# An antibody Fv against the helical face of CbiX

The binder covers a helical stretch of the bacterial cobalamin biosynthesis protein CbiX, along with the loop and strand that follow it. This surface mixes small nonpolar side chains with charged and polar ones. All structures here are computed, and every effect on binding is a model's estimate rather than a measurement.

Target sequence: MHTEKFLLIVDHGSKRPEAAAFLERLATQVATAKPDWQVRTAHLEICPPDIAEAIDRCVGDGAREIVIQPFFLLPGRHTREDIPAIAEAARVKHANCTIRVGAAIGEDDQMVEILVRRATALLAETS

Starting Fv: VH: EVQLVESGGGLVQPGGSLRLSCAASGYTFTDDIINWVRQAPGKGLEWVGDILFSYDSANYNQNFKDRFTISRDKSKNTAYLQMNSLRAEDTAVYYCARVNVQGKGGQPFAYWGQGTLVTVSS VL: DIQMTQSPSSLSASVGDRVTITCRASESSSGLLLLVVNWFQQKPGKAPKLLIYSTSYLASGVPSRFSGSGSGTDFTLTISSLQPEDFATYYCHQQGLFPSAFGQGTKVEIK

Predicted structure:
Amino acid sequence: MHTEKFLLIVDHGSKRPEAAAFLERLATQVATAKPDWQVRTAHLEICPPDIAEAIDRCVGDGAREIVIQPFFLLPGRHTREDIPAIAEAARVKHANCTIRVGAAIGEDDQMVEILVRRATALLAETS
Amino acid sequence: EVQLVESGGGLVQPGGSLRLSCAASGYTFTDDIINWVRQAPGKGLEWVGDILFSYDSANYNQNFKDRFTISRDKSKNTAYLQMNSLRAEDTAVYYCARVNVQGKGGQPFAYWGQGTLVTVSS
Amino acid sequence: DIQMTQSPSSLSASVGDRVTITCRASESSSGLLLLVVNWFQQKPGKAPKLLIYSTSYLASGVPSRFSGSGSGTDFTLTISSLQPEDFATYYCHQQGLFPSAFGQGTKVEIK
């Protein structure tokens, strides 16, 4: 018996289609790495779907557990207050669904390794 | 039945141009990344680039970014590979292949066309 | 960009043999513990056929004698009991956010 795991990747939202395209490509790559996951995208503002709508769709598709991962570099009001508040409202609406909210993506030790790797590559070009 | 069909290959002189097409039948591209992959005679597979169909957003193998352009036309349900300034080493069979987005548990690269041959010869 | 190196470049084997092909990613995309590797079979004059996706998942319609494994930078395709229809060239493929890369291929020939 398999429980479908739902990951909802959330950004701020943008009028620029390049931003939405990037988030979709990122979600696709995560789903490729985890084929037993359902990976969806949503936006806090500006473009559809918003987070509440995306959660409703996940539940309609059978989700009983949703992990919301903010795709924000820095912690702030959105990641500490706004997204958690939307998740709490969704918990009330969807009593049989567990909803968890992660920290901002920049709050991860791998950010140090990314910066070192990228800077090292550029430094090698100039030497 | 989902089928991808490449077309537009042929013989071209060095410095010339060709546009390849990748069309789907039995299926409409929506949440798809369409990949172009080539194979020179007797050689292995080489990724050329791809396009996220819904957003007209393309990525390229850096070896080709200045000469090749990937685009699409929603009304024709078709992706394109525009190849310019062709060289003898561009001689290859060119395939398109599909990756479905949005994490619906689909199998990446499960659908390939049969390929279209491009021959660059003086 | 990640480069994929397959080993061996070719091999000869008999029907019934266990065959192992390896694929190694170059200097990692630093910190990538979840490199995604697909495996393809290709016969002369045909398009590649997906065998294994996401490192270890068997593609639809592919016999269970094929299996994939790996982590980090090292990945393996195994054919547990080689069949006559398995003589082909096999490619690994690292599927990345930007860009993707194929290994150079491994030709499996009948002994």
């Amino acid at each position: 018996m398999h429980t479908e795991k739902f990951l909802l990747i959330v950004d701020h939202g943008s009028k620029r289609p390049e931003a939405a395209a990037f988030l979709e490509r990122l979600a696709t790559q995560v789903a490729t790495a985890k084929p037993d996951w359902q990976v969806r995208t949503a936006h806090l503002e500006i473009c559809p779907p918003d987070i509440a709508e995306a959660i409703d769709r996940c539940v309609g598709d059978g989700a009983r557990e949703i992990v919301i991962q903010p795709f924000f570099l820095l912690p702030g009001r959105h990641t500490r207050e706004d997204i958690p508040a939307i998740a709490e409202a969704a918990r009330v609406k969807h009593a049989n669904c567990t909803i968890r909210v992660g920290a901002a993506i920049g709050e991860d030790d791998q950010m140090v390794e990314i910066l070192v790797r990228r800077a090292t590559a550029l430094l090698a070009e100039t030497s | 039945e989902v089928q991808l069909v490449e077309s537009g290959g042929g013989l071209v002189q060095p410095g010339g141009s060709l546009r390849l097409s990748c069309a789907a039948s039995g299926y409409t591209f929506t949440d798809d990344i369409i990949n172009w992959v080539r194979q020179a005679p007797g050689k292995g597979l080489e990724w050329v680039g791809d396009i996220l169909f819904s957003y007209d957003s393309a990525n390229y193998n850096q070896n080709f970014k200045d000469r090749f352009t990937i685009s699409r036309d929603k009304s024709k349900n078709t992706a394109y590979l525009q190849m310019n300034s062709l060289r003898a080493e561009d001689t290859a069979v060119y395939y398109c292949a599909r990756v479905n987005v949005q994490g619906k548990g689909g199998q990446p690269f499960a659908y390939w066309g049969q390929g279209t041959l491009v021959t660059v010869s003086s | 960009d990640i480069q994929m190196t397959q080993s061996p470049s070719s091999l000869s084997a008999s029907v019934g043999d266990r065959v192992t092909i390896t694929c190694r990613a170059s200097e990692s995309s630093s910190g990538l513990l979840l490199l995604v590797v697909n495996w393809f079979q290709q016969k002369p004059g045909k398009a590649p056929k997906l065998l294994i996706y996401s490192t270890s998942y068997l593609a639809s319609g592919v016999p269970s004698r094929f299996s994939g494994s790996g982590s980090g930078t090292d990945f393996t395709l195994t054919i547990s009991s080689l069949q006559p229809e398995d003589f082909a060239t096999y490619y690994c493929h690292q599927q990345g956010l930007f860009p993707s890369a194929f290994g150079q291929g491994t030709k499996v020939e009948i002994k």

Numbering is sequential along each chain. Binder residues are marked HC (heavy chain) or LC (light chain), and unmarked residues belong to CbiX.

Initially, HC CDR-H2 lies over A20, A21, E24 and R25, with HC D50 salt-bridged to R25. The LC covers the helix's far end, around Q29 and T32, and the loop residue P35.

## CDR-L3 and CDR-H2 on the helix

LC G96->M is predicted to stabilize the complex. The glycine only grazes Q29, whereas methionine packs against T32 and hydrogen-bonds to Q29 through the backbone. Filling this space apparently outweighs the loss of LC Q95's hydrogen bonds to the same residues. This variant becomes the parent sequence.

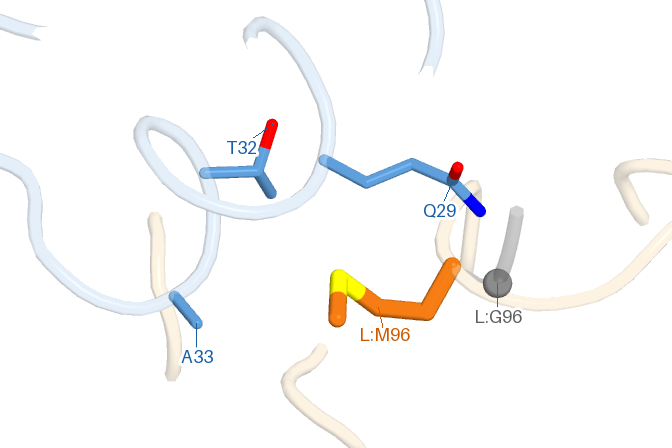
LC G96->M beside Q29, T32 and A33, with the old side chain gray, the new one orange and target residues blue. In every panel, a dashed line is a polar contact in that particular model; the discussion ignores those that don't recur across predictions.

Together, HC S57->Y, HC N100->D, HC G103->V and LC M96->G are predicted to destabilize the complex strongly. The tyrosine adds packing on E18 and A21, but the other HC replacements hold no steady contact. Giving up the methionine's hold on Q29 and T32 probably explains part of the loss.

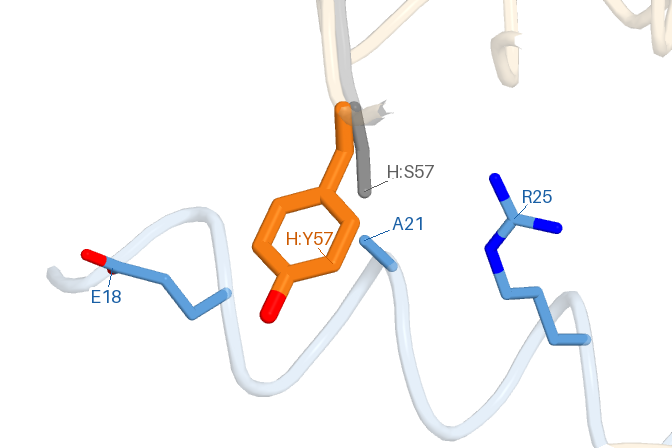
HC S57->Y with E18, A21 and R25.

A large destabilization is predicted for HC N59->G, HC K104->L, LC S29->D and LC S30->T. LC 29 loses its backbone hydrogen bond to R117, and the leucine only skims Q38. The replaced residues otherwise made faint contacts, so the size of the effect is unexplained.

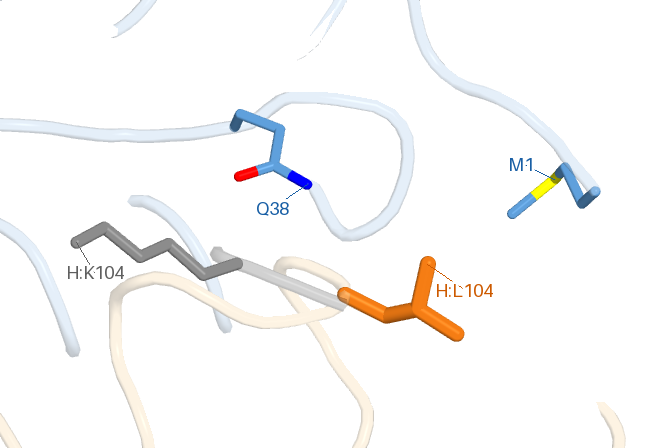
HC K104->L near M1 and Q38, with the old binder laid onto the new pose.

HC Y55->I with LC Y53->W is predicted to destabilize the complex. Isoleucine keeps the tyrosine's packing on A20, A21 and E24 and adds P17, while tryptophan still rests on P35. These contacts offer no clear cause.

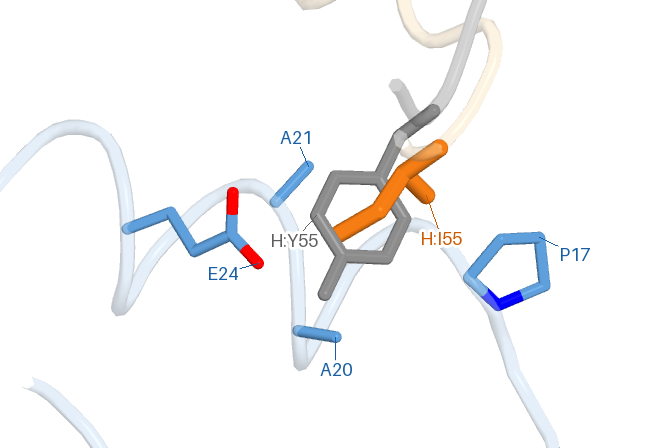
HC Y55->I with P17, A20, A21 and E24.

## The P35 loop and the start of the helix

The pair LC S54->R and LC Y57->R is predicted to destabilize the complex sharply, and no reliable pose emerges. In the parent sequence both residues pack on P35, and the serine hydrogen-bonds to the T32 backbone. Long, charged side chains are plausibly a poor match for this nonpolar ring.

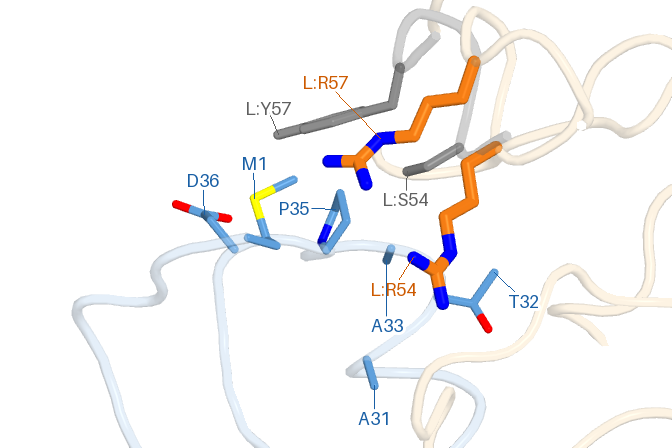
LC S54->R and LC Y57->R around T32, A33, P35 and D36.

With HC Y55->N, HC N59->E, LC S30->E and LC Y57->W, predicted stability is essentially unchanged. Asparagine retains only the packing on A21. However, HC E59 forms a salt bridge with R25, LC E30 forms one with R118, and tryptophan covers both P35 and D36. Gains and losses may cancel, and the parent sequence stays.

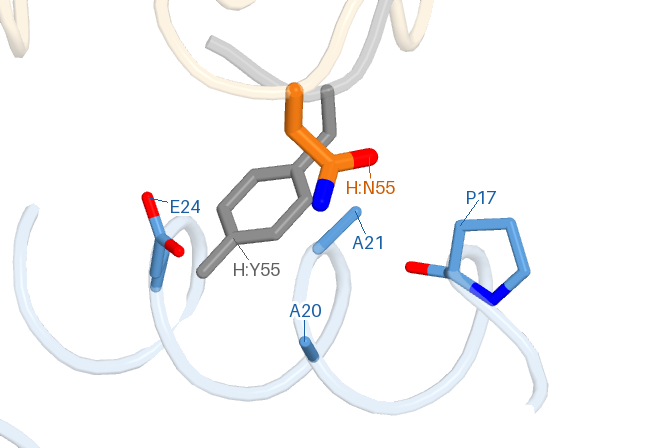
HC Y55->N with P17, A20, A21 and E24.

HC S57->V, HC V101->T, LC A59->Q and LC Q95->F are jointly predicted to stabilize the complex. Valine keeps the backbone hydrogen bond to R25 and adds packing on P17, E18 and A21. The threonine hydroxyl gives the formerly marginal HC 101 a hydrogen bond to E24, and HC K104 gains a salt bridge with D61. Phenylalanine packs on T32 as glutamine did, while LC Q59 has no steady contact. All four carry forward, their individual contributions unresolved.

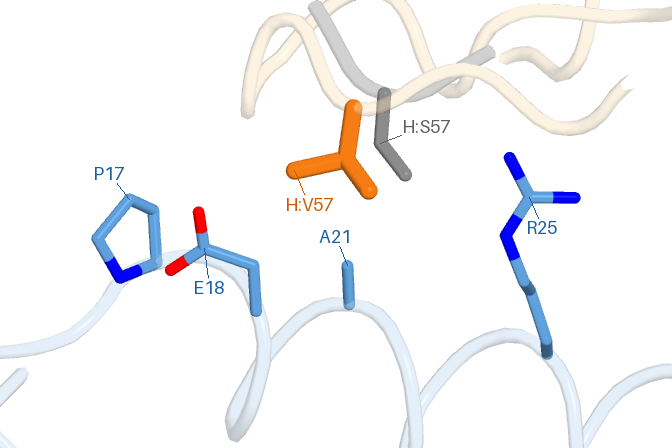
HC S57->V with P17, E18, A21 and R25.

For HC Y55->A, LC Y53->Q, LC S54->D and LC Y57->M, the prediction is strong destabilization, without a trustworthy pose. The variant strips aromatic rings from both the start of the helix and P35, which may leave neither end anchored.

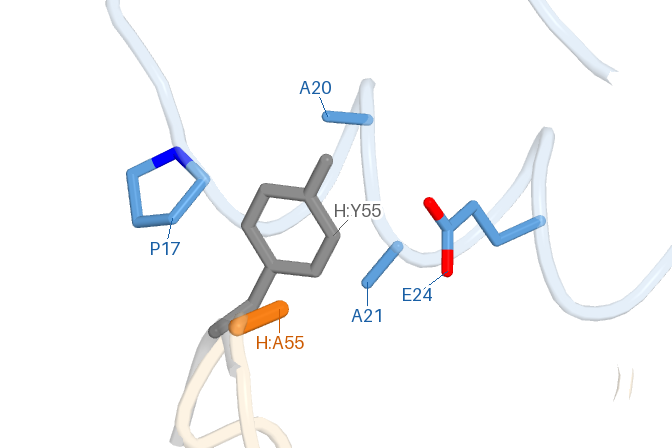
HC Y55->A near P17, A20, A21 and E24, with the variant laid onto the earlier design's pose.

## The charged patches around D61, E24 and R40

On its own, HC K104->N is predicted to destabilize the complex. Lysine reaches D61 to form a salt bridge, whereas the shorter, neutral asparagine has no lasting contact. That ion pair appears to be worth the lysine's proximity to the like-charged R40.

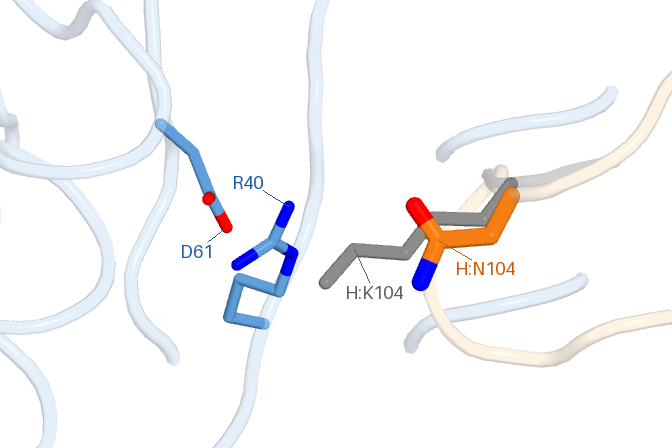
HC K104->N with R40 and D61.

The variant with HC L52->Q and HC S54->R is predicted to stabilize the complex. Leucine packs only on A21. Glutamine packs on A21 and R25 and hydrogen-bonds to E24, R25 and the A21 backbone, as suits an amide that can both donate and accept. The arginine, like the serine before it, scarcely meets E24, and HC V57 loses its hydrogen bond to R25. The contacts point to glutamine, though it is not tested alone. Both substitutions enter the parent sequence.

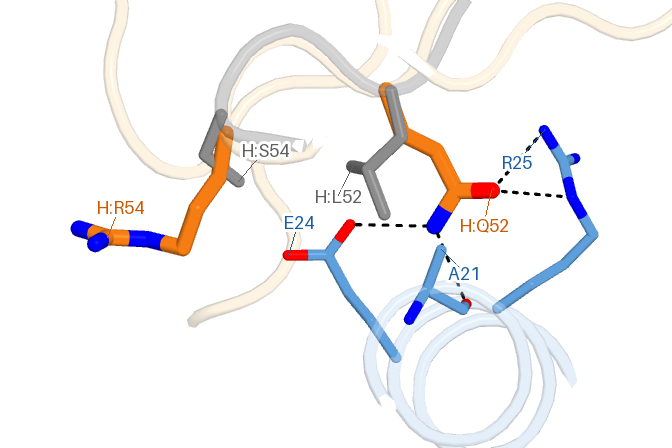
HC L52->Q and HC S54->R with A21, E24 and R25.

Combining HC Y55->M, LC S30->R, LC Y57->T and LC F95->Y is predicted to destabilize the complex greatly. Methionine preserves the packing on the helix, and arginine remains marginal near R117. Threonine, however, gives up M1 and hardly reaches P35. LC Y95 trades T32 packing for a hydrogen bond to R25, while HC Q52 loses its own. Reduced nonpolar coverage may be responsible.

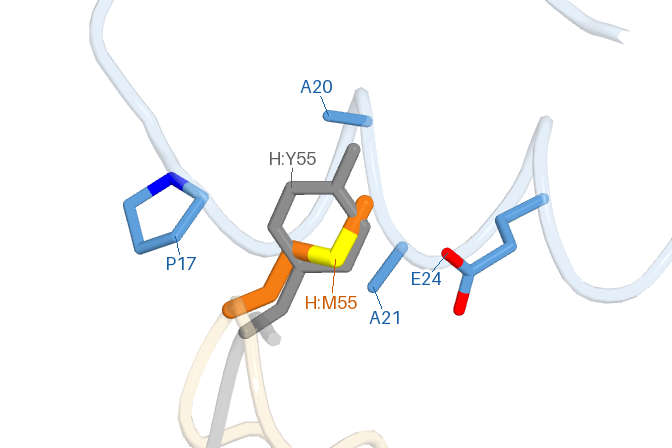
HC Y55->M with P17, A20, A21 and E24.

Destabilization is predicted for HC Q102->E, LC S54->V, LC Y57->V and LC F95->Y. Glutamate gains a salt bridge with R57, but loses the glutamine's side-chain hydrogen bond to R40 and lies near the like-charged D61. In the LC, V54 cannot hydrogen-bond to T32 as serine does, V57 drops out of contact, and Y95 only brushes the helix. Any of these could contribute.

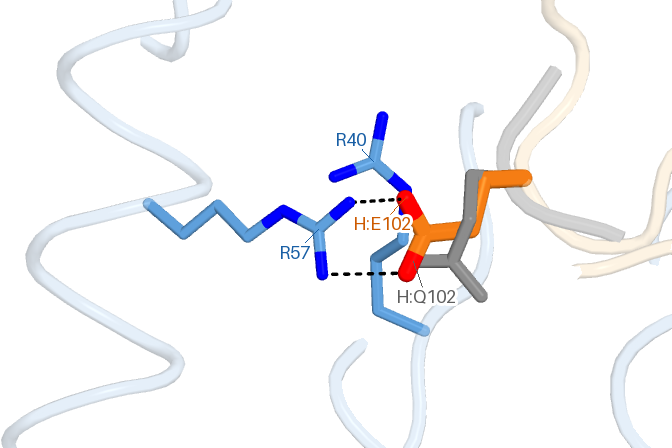
HC Q102->E with R40 and R57.

## Packing along the helix

HC N59->S with LC V36->T leaves predicted stability about the same. HC 59 stays peripheral to R25. Threonine loosens the valine's packing on T32 and A33, perhaps offset by new packing of LC F98 on R25. Neither substitution is kept.

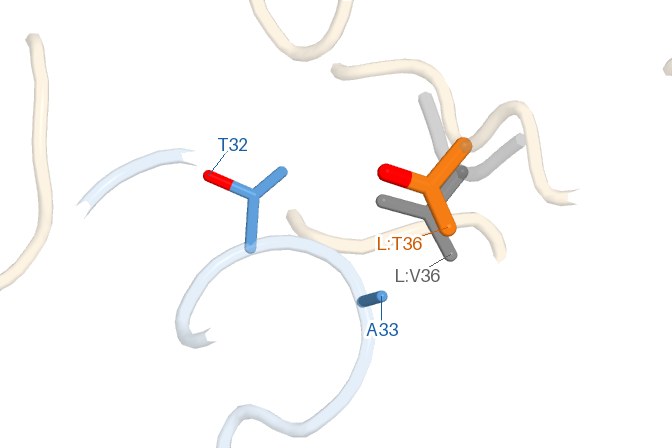
LC V36->T with T32 and A33.

HC Y55->D plus LC F95->S is predicted to destabilize the complex. Aspartate keeps only the packing on A21 and places a negative charge beside E24, while serine gives up T32. A new salt bridge from HC R54 to E24 apparently cannot compensate.

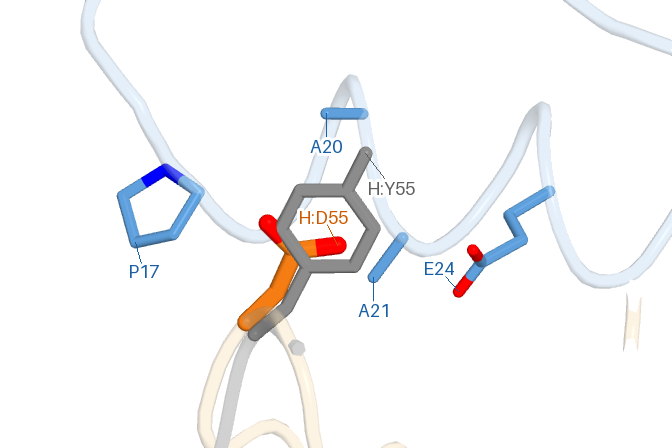
HC Y55->D with P17, A20, A21 and E24.

The model predicts destabilization for HC Y55->L with HC Q102->W. Leucine covers A20 and A21 but not E24. Tryptophan packs on R40 and R57, yet lacks the glutamine's side-chain hydrogen bond to R40. HC Q52 also loses its hydrogen bonds to E24 and R25, so weaker polar pairing is a plausible cause.

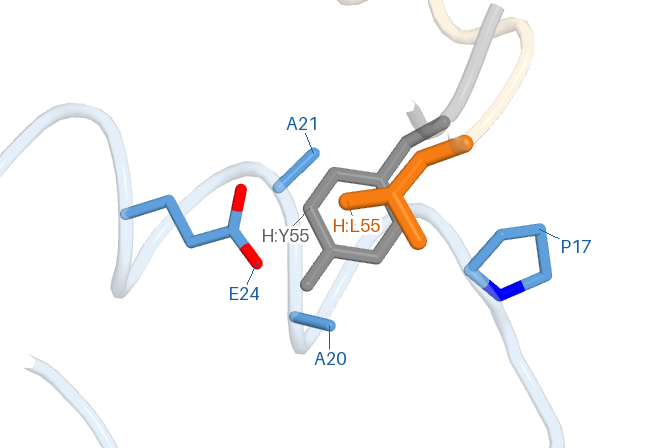
HC Y55->L with P17, A20, A21 and E24.

LC L97->T with LC F98->L is predicted to stabilize the complex. Both original residues sit at the edge of Q29, as does the threonine. The new leucine packs on R25, and LC M96 gains packing on Q29 while releasing A33. The smaller side chains may let the loop settle better, and both are carried forward.

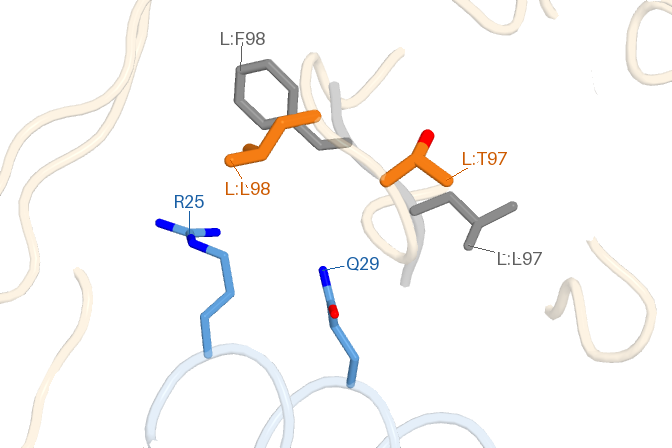
LC L97->T and LC F98->L with R25 and Q29.

HC Q52->H and HC R54->Y together are predicted to destabilize the complex. Histidine still hydrogen-bonds to E24, but loses R25 and the hydrogen bond to the A21 backbone. The tyrosine finds no steady partner. A rigid ring probably cannot span these partners as glutamine does.

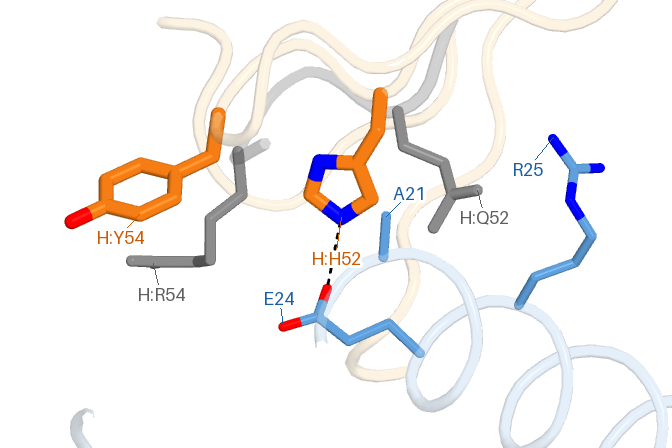
HC Q52->H and HC R54->Y with A21, E24 and R25.

## What CbiX wants from a binder

The best design carries HC L52->Q, S54->R, S57->V and V101->T, with LC A59->Q, Q95->F, G96->M, L97->T and F98->L. Its interface is confidently modelled, and its complex is predicted to be far more stable than the starting one.

Final Fv: VH: EVQLVESGGGLVQPGGSLRLSCAASGYTFTDDIINWVRQAPGKGLEWVGDIQFRYDVANYNQNFKDRFTISRDKSKNTAYLQMNSLRAEDTAVYYCARVNTQGKGGQPFAYWGQGTLVTVSS VL: DIQMTQSPSSLSASVGDRVTITCRASESSSGLLLLVVNWFQQKPGKAPKLLIYSTSYLQSGVPSRFSGSGSGTDFTLTISSLQPEDFATYYCHQFMTLPSAFGQGTKVEIK

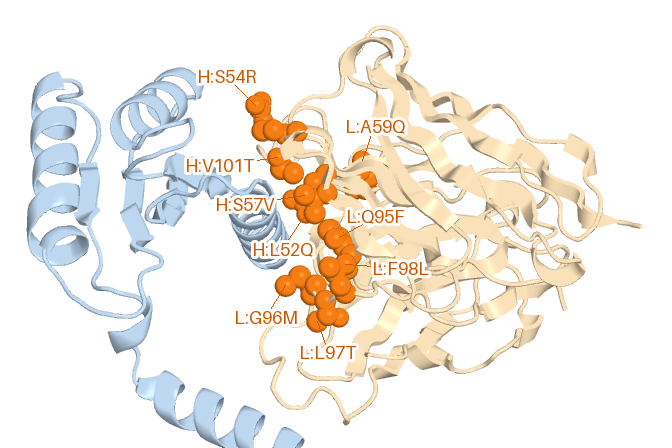
The whole final complex, with CbiX pale blue, the binder pale orange and side chains that differ from the start as orange spheres.

The predictions favor methionine over glycine at LC 96, against Q29 and T32, and lysine over asparagine at HC 104, reaching D61. Only these preferences rest on single substitutions.

The combined variants favor polar partners for the charged residues: HC Q52 between E24 and R25, HC T101 at E24 and HC Q102 at R40, alongside the untested HC D50 at R25. Elsewhere they favor nonpolar cover, with HC Y55 and HC V57 on the start of the helix, LC L98 along R25 and LC F95 on T32. P35 appears to suit aromatic rings at LC 53 and LC 57, with a small serine at LC 54 bonding to the T32 backbone.

The predictions argue against charged residues at LC 54, small ones at LC 57, an acid at HC 55 beside E24, and substitutions that give up the hydrogen bonds of HC Q52 or HC Q102.